An arginine with a glutamate close by was the most distinctive feature of this target site. An acidic side chain on a binder could pair with the arginine, but might also come near the glutamate's like charge. The target was a hemerythrin domain-containing protein from Amycolatopsis, and the binder was a small helical protein of 63 residues. Every structure and every binding outcome described here was computed; none was measured in a laboratory.

Target: MAVTDPAEPMREILHHHAVLRRGLEQRVGALCATAERDAPYDETLTALRGYLATEIMPHAEAEERTLYAAAVTQARGSELVRGLTAEHRELAGLADRLGTGGGGETVAAVAESIATLFASHVAKENDLLLPALTDSGADLASLLAEMSRWTAGAGGNRE

Starting design: SPETDDQLYLRVLFKVWYEASTNPEMTFDELSKEPDFKKLPPEDLEVARKTFERIAEKRRAEQ

Backbone model:
């Protein structure tokens, strides 16, 4: 049996983060473009809110139950997890403001803040959290499998 | 109220991430002159240095 490539689970997590970022940025861009034209933005807002609810927030919850839970057992891991978890809460708060926001410019500003926060957040996960997990010997393949089971049960059409 | 050691560490770690990721002119020697870095125990300062250098190297390899 060949030795399992320890970098493959890392690449898969990084790829999934990139997919999530692209989908979020695409929907934010559509909303902002609609608002710039002073066109009704109900459809683009609904699409963005749906993406947040079905893809972004369930992913964040899966991270907290898997990657973050593993990281808190490491030296200084609880501090990093606390900071990243606070960013999940900030993201949820912005998502709530998006649903109660006012006219086009205000909605667009909240949407831009969501995209900016998510981009820096996943970059910190990629650059700080994942290396800390691998350096400590965490089994990223098992954590990724656990995350996938969590999101399949929570965020898909399988509820 | 006074900042805890854990809150200081997190603020320093995020500052390290930000500078290493976005500022090609920054060095850890320059960054570590900031007062917050002087408050860190030596082991935490060494982790900060290694983190900075890893991220800066990754940024250079991607550019």
């Amino acid at each position: 049996m060949a030795v399992t490539d320890p970098a493959e689970p890392m690449r898969e997590i990084l790829h999934h983060h990139a997919v999530l970022r692209r989908g979020l940025e695409q929907r934010v861009g559509a909303l902002c473009a609609t608002a710039e034209r002073d066109a009704p933005y109900d459809e683009t807002l609904t699409a963005l809110r749906g993406y947040l609810a079905t893809e972004i927030m369930p992913h964040a919850e899966a991270e907290e139950r898997t990657l973050y839970a593993a990281a808190v057992t490491q030296a200084r891991g609880s501090e990093l997890v606390r900071g990243l978890t606070a960013e999940h809460r900030e993201l949820a708060g912005l998502a709530d403001r998006l649903g109660t926001g006012g006219g086009g410019e205000t909605v667009a500003a909240v949407a831009e803040s969501i995209a900016t926060l998510f981009a820096s957040h996943v970059a910190k996960e990629n650059d700080l959290l994942l290396p800390a997990l691998t350096d400590s010997g965490a089994d990223l393949a098992s954590l990724l499998a656990e995350m996938s089971r969590w999101t399949a049960g929570a965020g898909g059409n399988r509820e | 109220s006074p900042e805890t050691d854990d809150q200081l560490y997190l603020r320093v770690l995020f500052k390290v991430w930000y500078e290493a990721s976005t500022n090609p002119e920054m060095t850890f020697d320059e960054l570590s002159k900031e007062p917050d870095f002087k408050k860190l125990p030596p082991e935490d300062l060494e982790v900060a240095r290694k983190t900075f250098e890893r991220i800066a190297e990754k940024r250079r390899a991607e550019q």

The arginine was the target's R76 and the glutamate its E79. In the starting model, binder helices 1 and 4 covered the site. D6 and D44 both formed salt bridges with R76. L13 and F14 rested against the target's L128, while W17 covered S120, A123 and K124 and hydrogen-bonded to D127. From helix 4, R54 and K58 also reached D127.

## Variant 1: D6F and I55V

D6, on binder helix 1, paired with the target's R76 while sitting near the like charge of E79. I55, on helix 4, lay against D127. Incorporating both replacements was predicted to reduce affinity greatly, so the starting design stayed in place. The model gave no reliable placement for the variant, so no new contacts could be read. A likely factor was that phenylalanine has no charge to pair with R76.

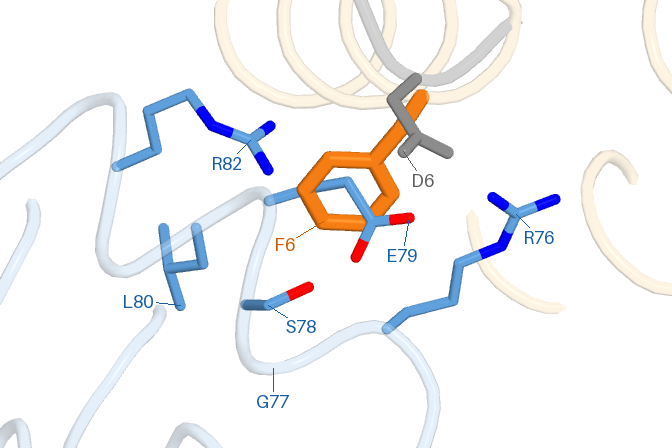
D6F laid onto the earlier design's pose, with the old side chain gray, the new one orange and target residues including R76 and E79 blue. The close-ups each come from a single predicted structure, whose polar contacts are dashed; a bond that most other predictions lack is treated as absent in the text.

## Variant 2: L10V and E57K

L10, on helix 1, only grazed the target's E79, L80 and G83. E57, on helix 4, had no lasting contact with the target. My guess, following the model, was that this pair left binding about unchanged, and neither replacement was carried forward. V10 sat more firmly against E79 and L80, and K57 still touched nothing. The firmer contact brought no predicted gain in this pairing.

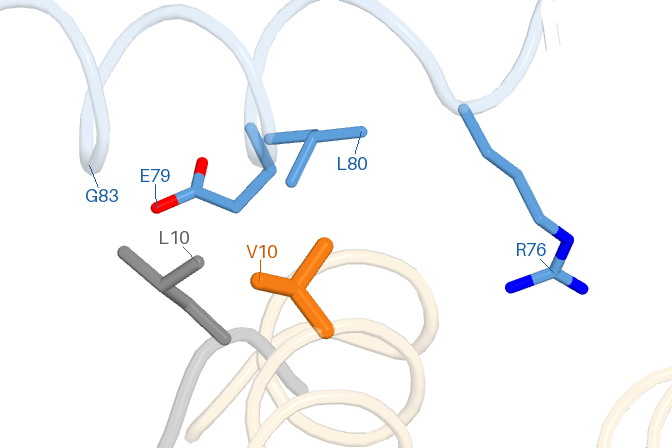
Close-up of L10V beside the target's R76, E79, L80 and G83.

## Variant 3: F14D and K58H

F14, on helix 1, rested on the target's G83, K124 and L128. K58, on helix 4, formed a salt bridge with D127. The predicted effect of the pair, judged against the best design so far, was a large reduction, and both were dropped. No trustworthy pose emerged to show new contacts. The charge of aspartate probably suited the greasy surface of L128 poorly, though K58H may have contributed.

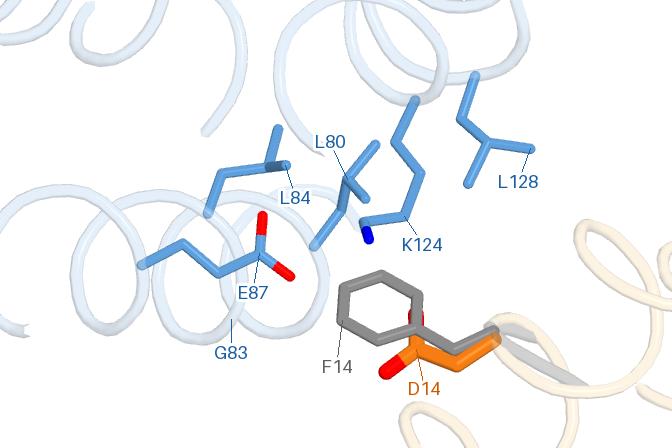
F14D laid onto the earlier design's pose, near the target's G83, K124 and L128.

## Variant 4: L10V and V47S

L10 again started with only light contact to the target's E79, L80 and G83. V47, on helix 4, did not touch the target. If we introduced this pair, what the model said we would see was tighter binding, and both replacements were carried forward. V10 settled against E79 and L80, while S47 remained out of contact. L10V had brought no gain alongside E57K, so the companion replacement mattered, but the separate contributions stayed unknown.

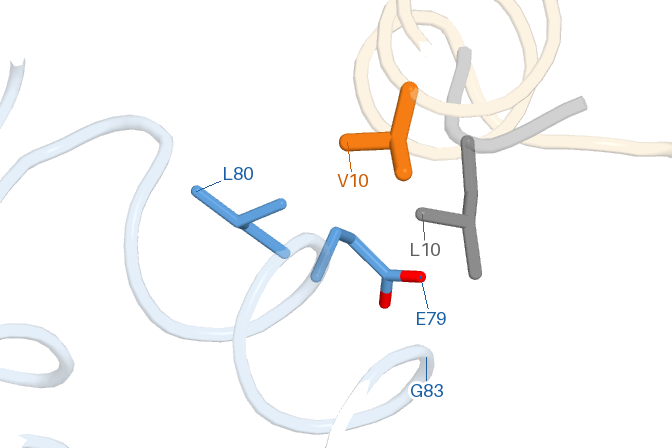
Close-up of L10V beside the target's E79, L80 and G83.

## Variant 5: Y9W and V10I

Y9, on helix 1, lay against the target's R76, and its neighbor V10 covered E79 and L80. Incorporating the pair was predicted to reduce affinity, so Y9 and V10 were kept. W9 reached both R76 and E79, and I10 held the same two neighbors as valine. The contacts did not explain the loss; added bulk had simply not translated into better predicted binding.

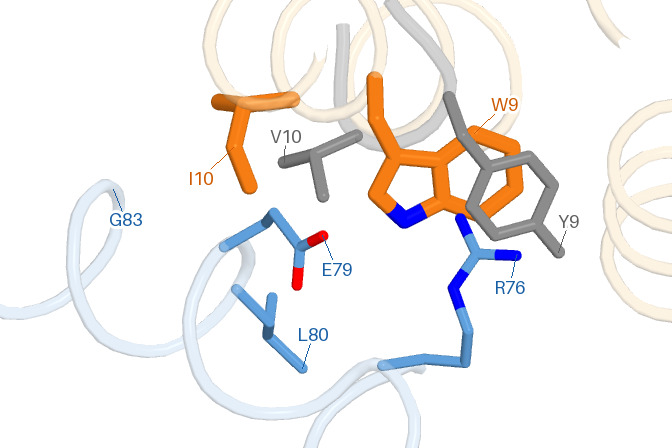
Close-up of Y9W and V10I beside the target's R76, E79 and L80.

## Variant 6: Y9D and R54I

Y9 rested on the target's R76. On helix 4, the side chain of R54 hydrogen-bonded to the backbone of D127 and lay against P131. My guess, in line with the computation, was that the pair weakened binding severely, and it was not kept. The new contacts could not be read with confidence. Isoleucine cannot form a side-chain hydrogen bond, which may have cost the anchor at D127.

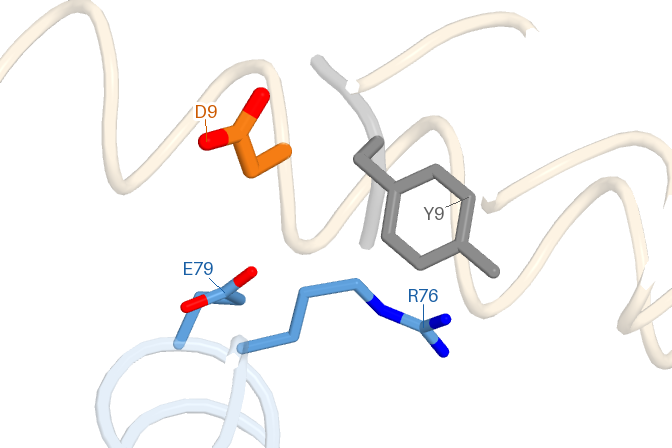
Close-up of Y9D beside the target's R76 and E79.

## Variant 7: L13D and R54M

L13, on helix 1, sat against the target's L128, while R54 held the backbone of D127 and covered P131. The predicted effect, judged against the best design so far, was a large reduction, and neither replacement was adopted. The model was again too unsure of the pose to show new contacts. Putting a charged aspartate where leucine had met leucine was a plausible cause, but the loss of arginine could not be separated from it.

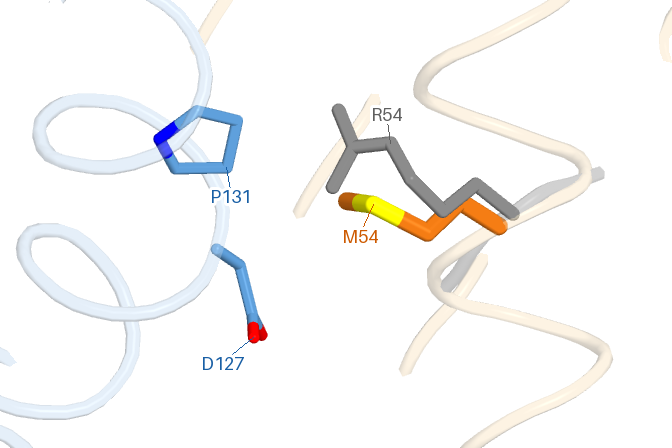
Close-up of R54M beside the target's D127 and P131.

## Variant 8: V10A and L40F

V10 covered the target's E79 and L80. L40 sat in a binder loop, away from the target. If we introduced these replacements, the expected result was looser binding, so both were left out. A10 kept its contact with E79 but lost L80, and F40 still met nothing on the target. Alanine was probably too small to fill the space beside L80, although L40F could also have played a part.

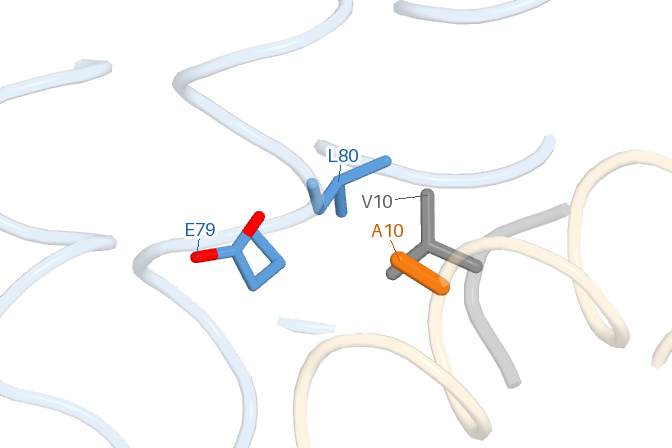
Close-up of V10A beside the target's E79 and L80.

## Variant 9: S21N and D44Y

S21, near the end of helix 1, just brushed the target's D127. D44, on helix 4, formed a salt bridge with R76. Incorporating the pair was predicted to reduce affinity greatly, and the best design so far was unchanged. N21 gained a hydrogen bond to D127, but Y44 only lay against R76, and D6 lost its own salt bridge there. An uncharged tyrosine could not replace the ionic pairing, a likely part of the loss.

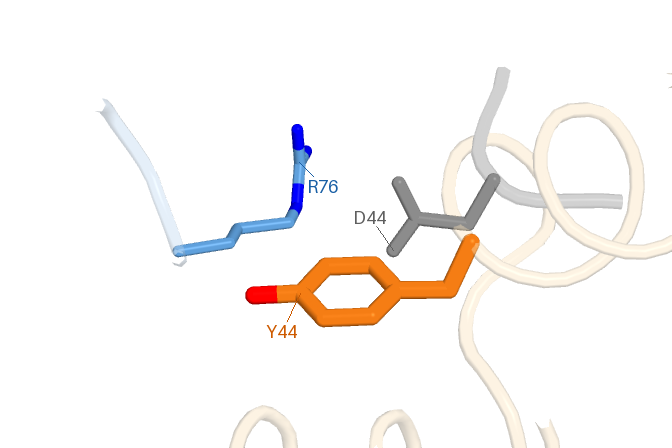
Close-up of D44Y beside the target's R76.

## Variant 10: Y9G and D44E

Y9 and D44 both met the target's R76, the first by surface contact and the second by a salt bridge. My guess, guided by the model, was that this pair weakened binding, and it was set aside. G9 scarcely reached R76. E44 kept a salt bridge and added surface contact, yet D6 lost its salt bridge to the same arginine. Glycine, with no side chain to cover R76, may have contributed.

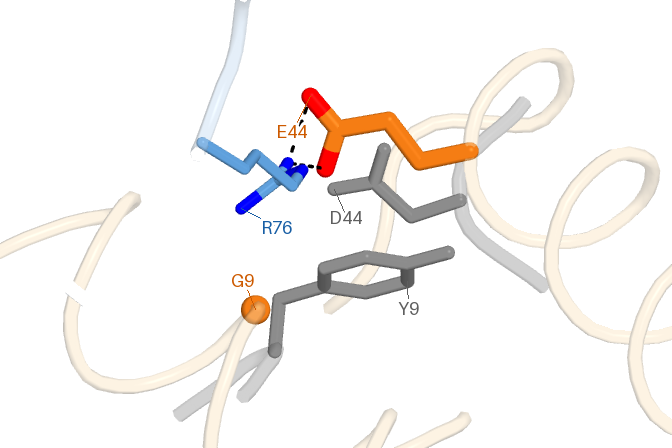
Close-up of Y9G and D44E beside the target's R76.

## Variant 11: S21G and D44E

S21 made slight contact with the target's D127, and D44 paired with R76. The predicted effect, judged against the best design so far, was a large reduction, so serine and aspartate stayed. G21 lost touch with D127. E44 kept the salt bridge and also rested on R76, while the binder's D5 gained a hydrogen bond to R76 through its backbone. These contacts did not account for so large a drop.

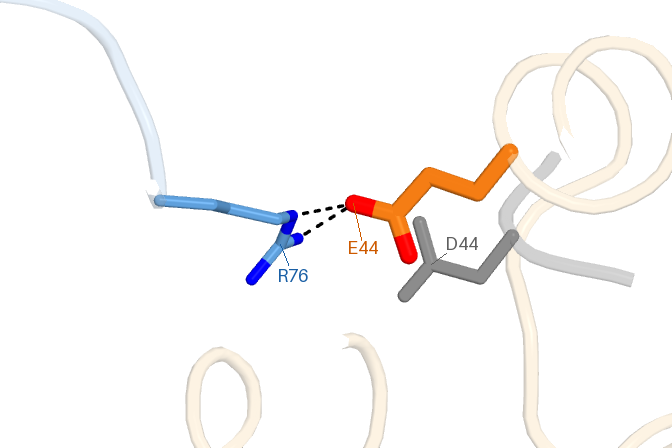
Close-up of D44E beside the target's R76.

## Variant 12: V10L and D44N

V10 lay against the target's E79 and L80, and D44 formed its salt bridge with R76. If we introduced the pair, the model foresaw looser binding, and neither replacement was kept. L10 held the same neighbors. N44 made a hydrogen bond to R76, and D6 lost its salt bridge. Asparagine is polar but uncharged, so the weaker ionic pairing around R76 was a reasonable suspect.

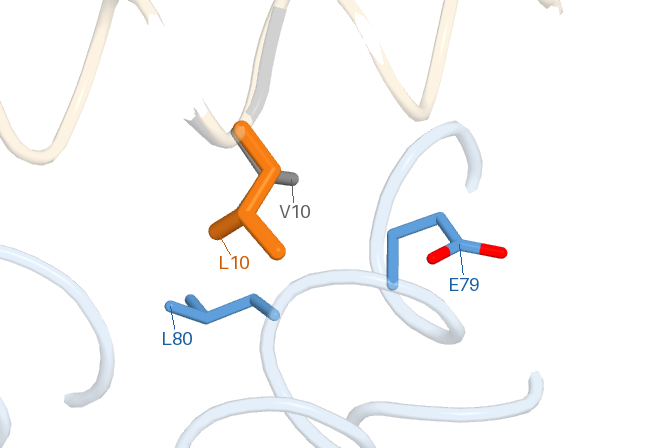
Close-up of V10L beside the target's E79 and L80.

## Variant 13: L13D and R54K

L13 touched the target's L128, and R54 held the backbone of D127 while covering P131. Incorporating the pair was predicted to reduce affinity greatly, so both original residues remained. No dependable pose was available for the new side chains. Lysine preserved the positive charge at position 54, which made the charged aspartate facing L128 a plausible culprit, though not a proven one.

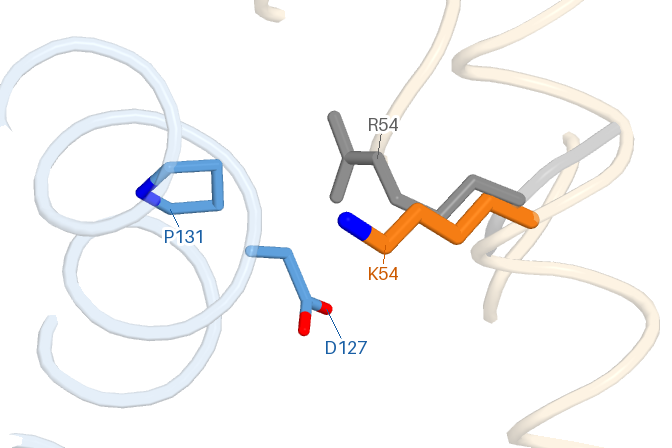
Close-up of R54K beside the target's D127 and P131.

## Variant 14: D44N and T51V

D44 paired with the target's R76, while T51, also on helix 4, only skimmed L128. My guess, as the computation had it, was that the pair weakened binding, and it was not adopted. N44 hydrogen-bonded to R76 and lay against it, and V51 still skimmed L128. F14 gained contact with G83, but D6 lost its salt bridge. Losing the charge at position 44 probably mattered more than those small gains.

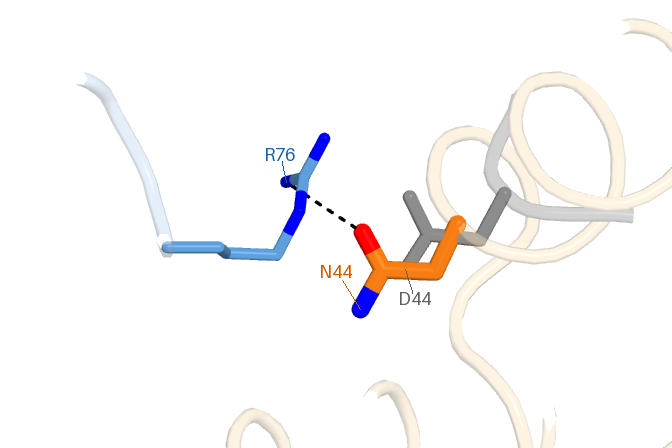
Close-up of D44N beside the target's R76.

## Variant 15: F14L and S21T

F14 rested on the target's L80, K124 and L128, and S21 lightly touched D127. The predicted effect, judged against the best design so far, was a large improvement, and both replacements were carried forward. L14 made only light contact with K124 and L128, and T21 touched D127 as slightly as serine had. The visible contacts had thinned, so they did not explain the gain, and neither replacement could claim it alone.

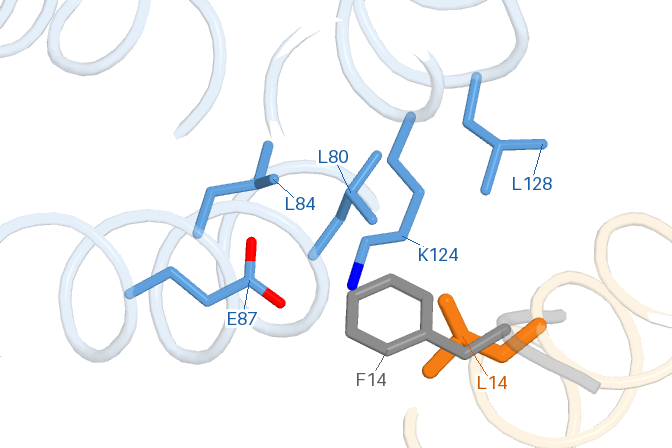
Close-up of F14L beside the target's L80, K124 and L128.

## Variant 16: Q7K and R54V

Q7, on helix 1, lay against the target's E79. R54 hydrogen-bonded to the backbone of D127 and covered P131. If we introduced this pair, the computed outcome was looser binding, so glutamine and arginine were retained. K7 stayed against E79, while V54 lost lasting contact with the target. Valine's short, nonpolar side chain could not replace arginine's hydrogen bond, a likely contributor to the loss.

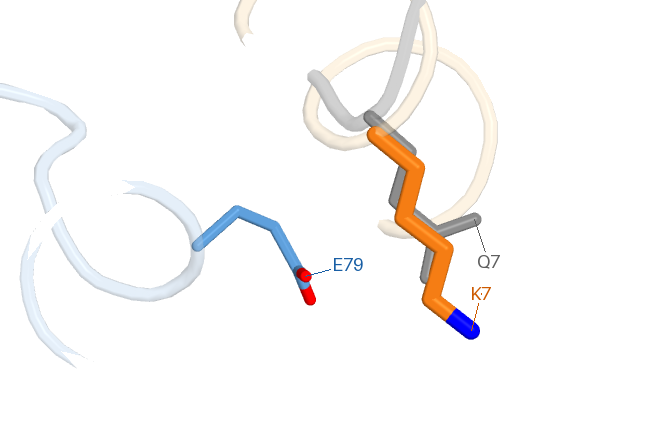
Close-up of Q7K beside the target's E79.

## Variant 17: E19A and A48L

Neither E19, on helix 1, nor A48, on helix 4, touched the target. Incorporating the pair was predicted to boost affinity, and both replacements were carried forward. A19 and L48 also stayed out of contact, but the binder's R59 gained a salt bridge with D127. That opposite-charge pairing may have helped, although the model did not show how either replacement brought it about.

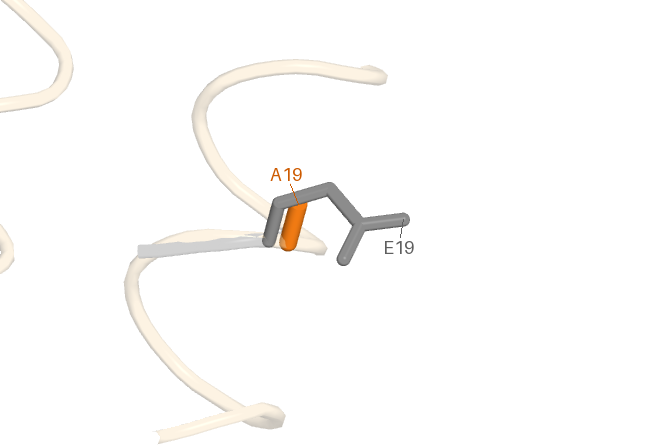
Close-up of E19A, with no target residue close enough to be drawn.

## Variant 18: V10L and D44Y

V10 now lay against the target's R76, E79 and L80, and D44 held its salt bridge with R76. My guess, matching the prediction, was that the pair weakened binding severely, and it was rejected. L10 kept E79 and L80 but lost R76. Y44 rested on R76 without a salt bridge, and D6 lost its salt bridge too. The lost charge pairing was again a likely factor.

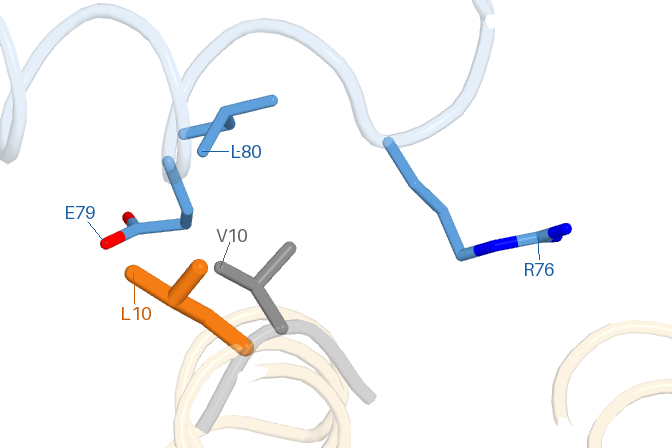
Close-up of V10L beside the target's R76, E79 and L80.

## The overall best design

The best design overall carried L10V, V47S, F14L, S21T, E19A and A48L. Its predicted binding was far better than that of the starting design.

Final design: SPETDDQLYVRVLLKVWYAATTNPEMTFDELSKEPDFKKLPPEDLESLRKTFERIAEKRRAEQ

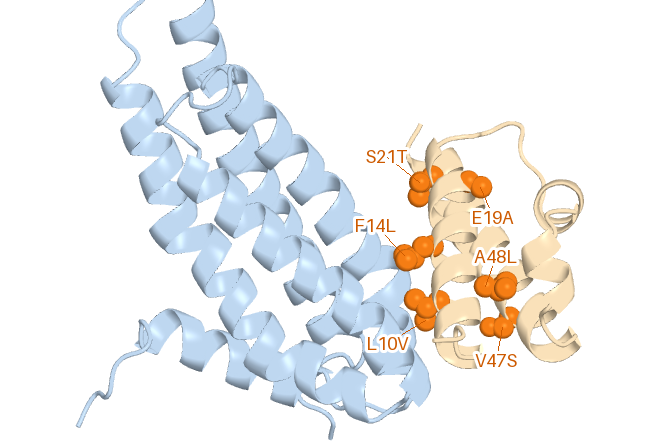
The whole final complex, with the target pale blue, the binder pale orange and the side chains that differ from the start shown as orange spheres.

## What this target wanted from a binder

Around the target's R76, the predictions favored acids at binder positions 6 and 44. Every replacement tried at D44 fell in the rankings, including glutamate, which kept the charge. Each came with a partner, so the lesson was strong but not isolated. Tyrosine was favored at position 9 over tryptophan, aspartate or glycine, with the same caution.

Beside E79 and L80, position 10 favored valine: isoleucine, alanine and leucine all did worse in their pairings. Near L128, the predictions favored leucine at position 13 and advised against aspartate there or at position 14. Leucine at position 14 arrived with a large gain, shared with S21T.

Around D127, the predictions favored arginine at position 54, since four different replacements all came with losses. Positive charge also suited positions 58 and 59. W17 covered much of this region, but it was never varied, so its importance remained an inference from contacts. Finally, replacements away from the interface also accompanied gains, so a binder's own framework deserved attention alongside the residues that touched the target.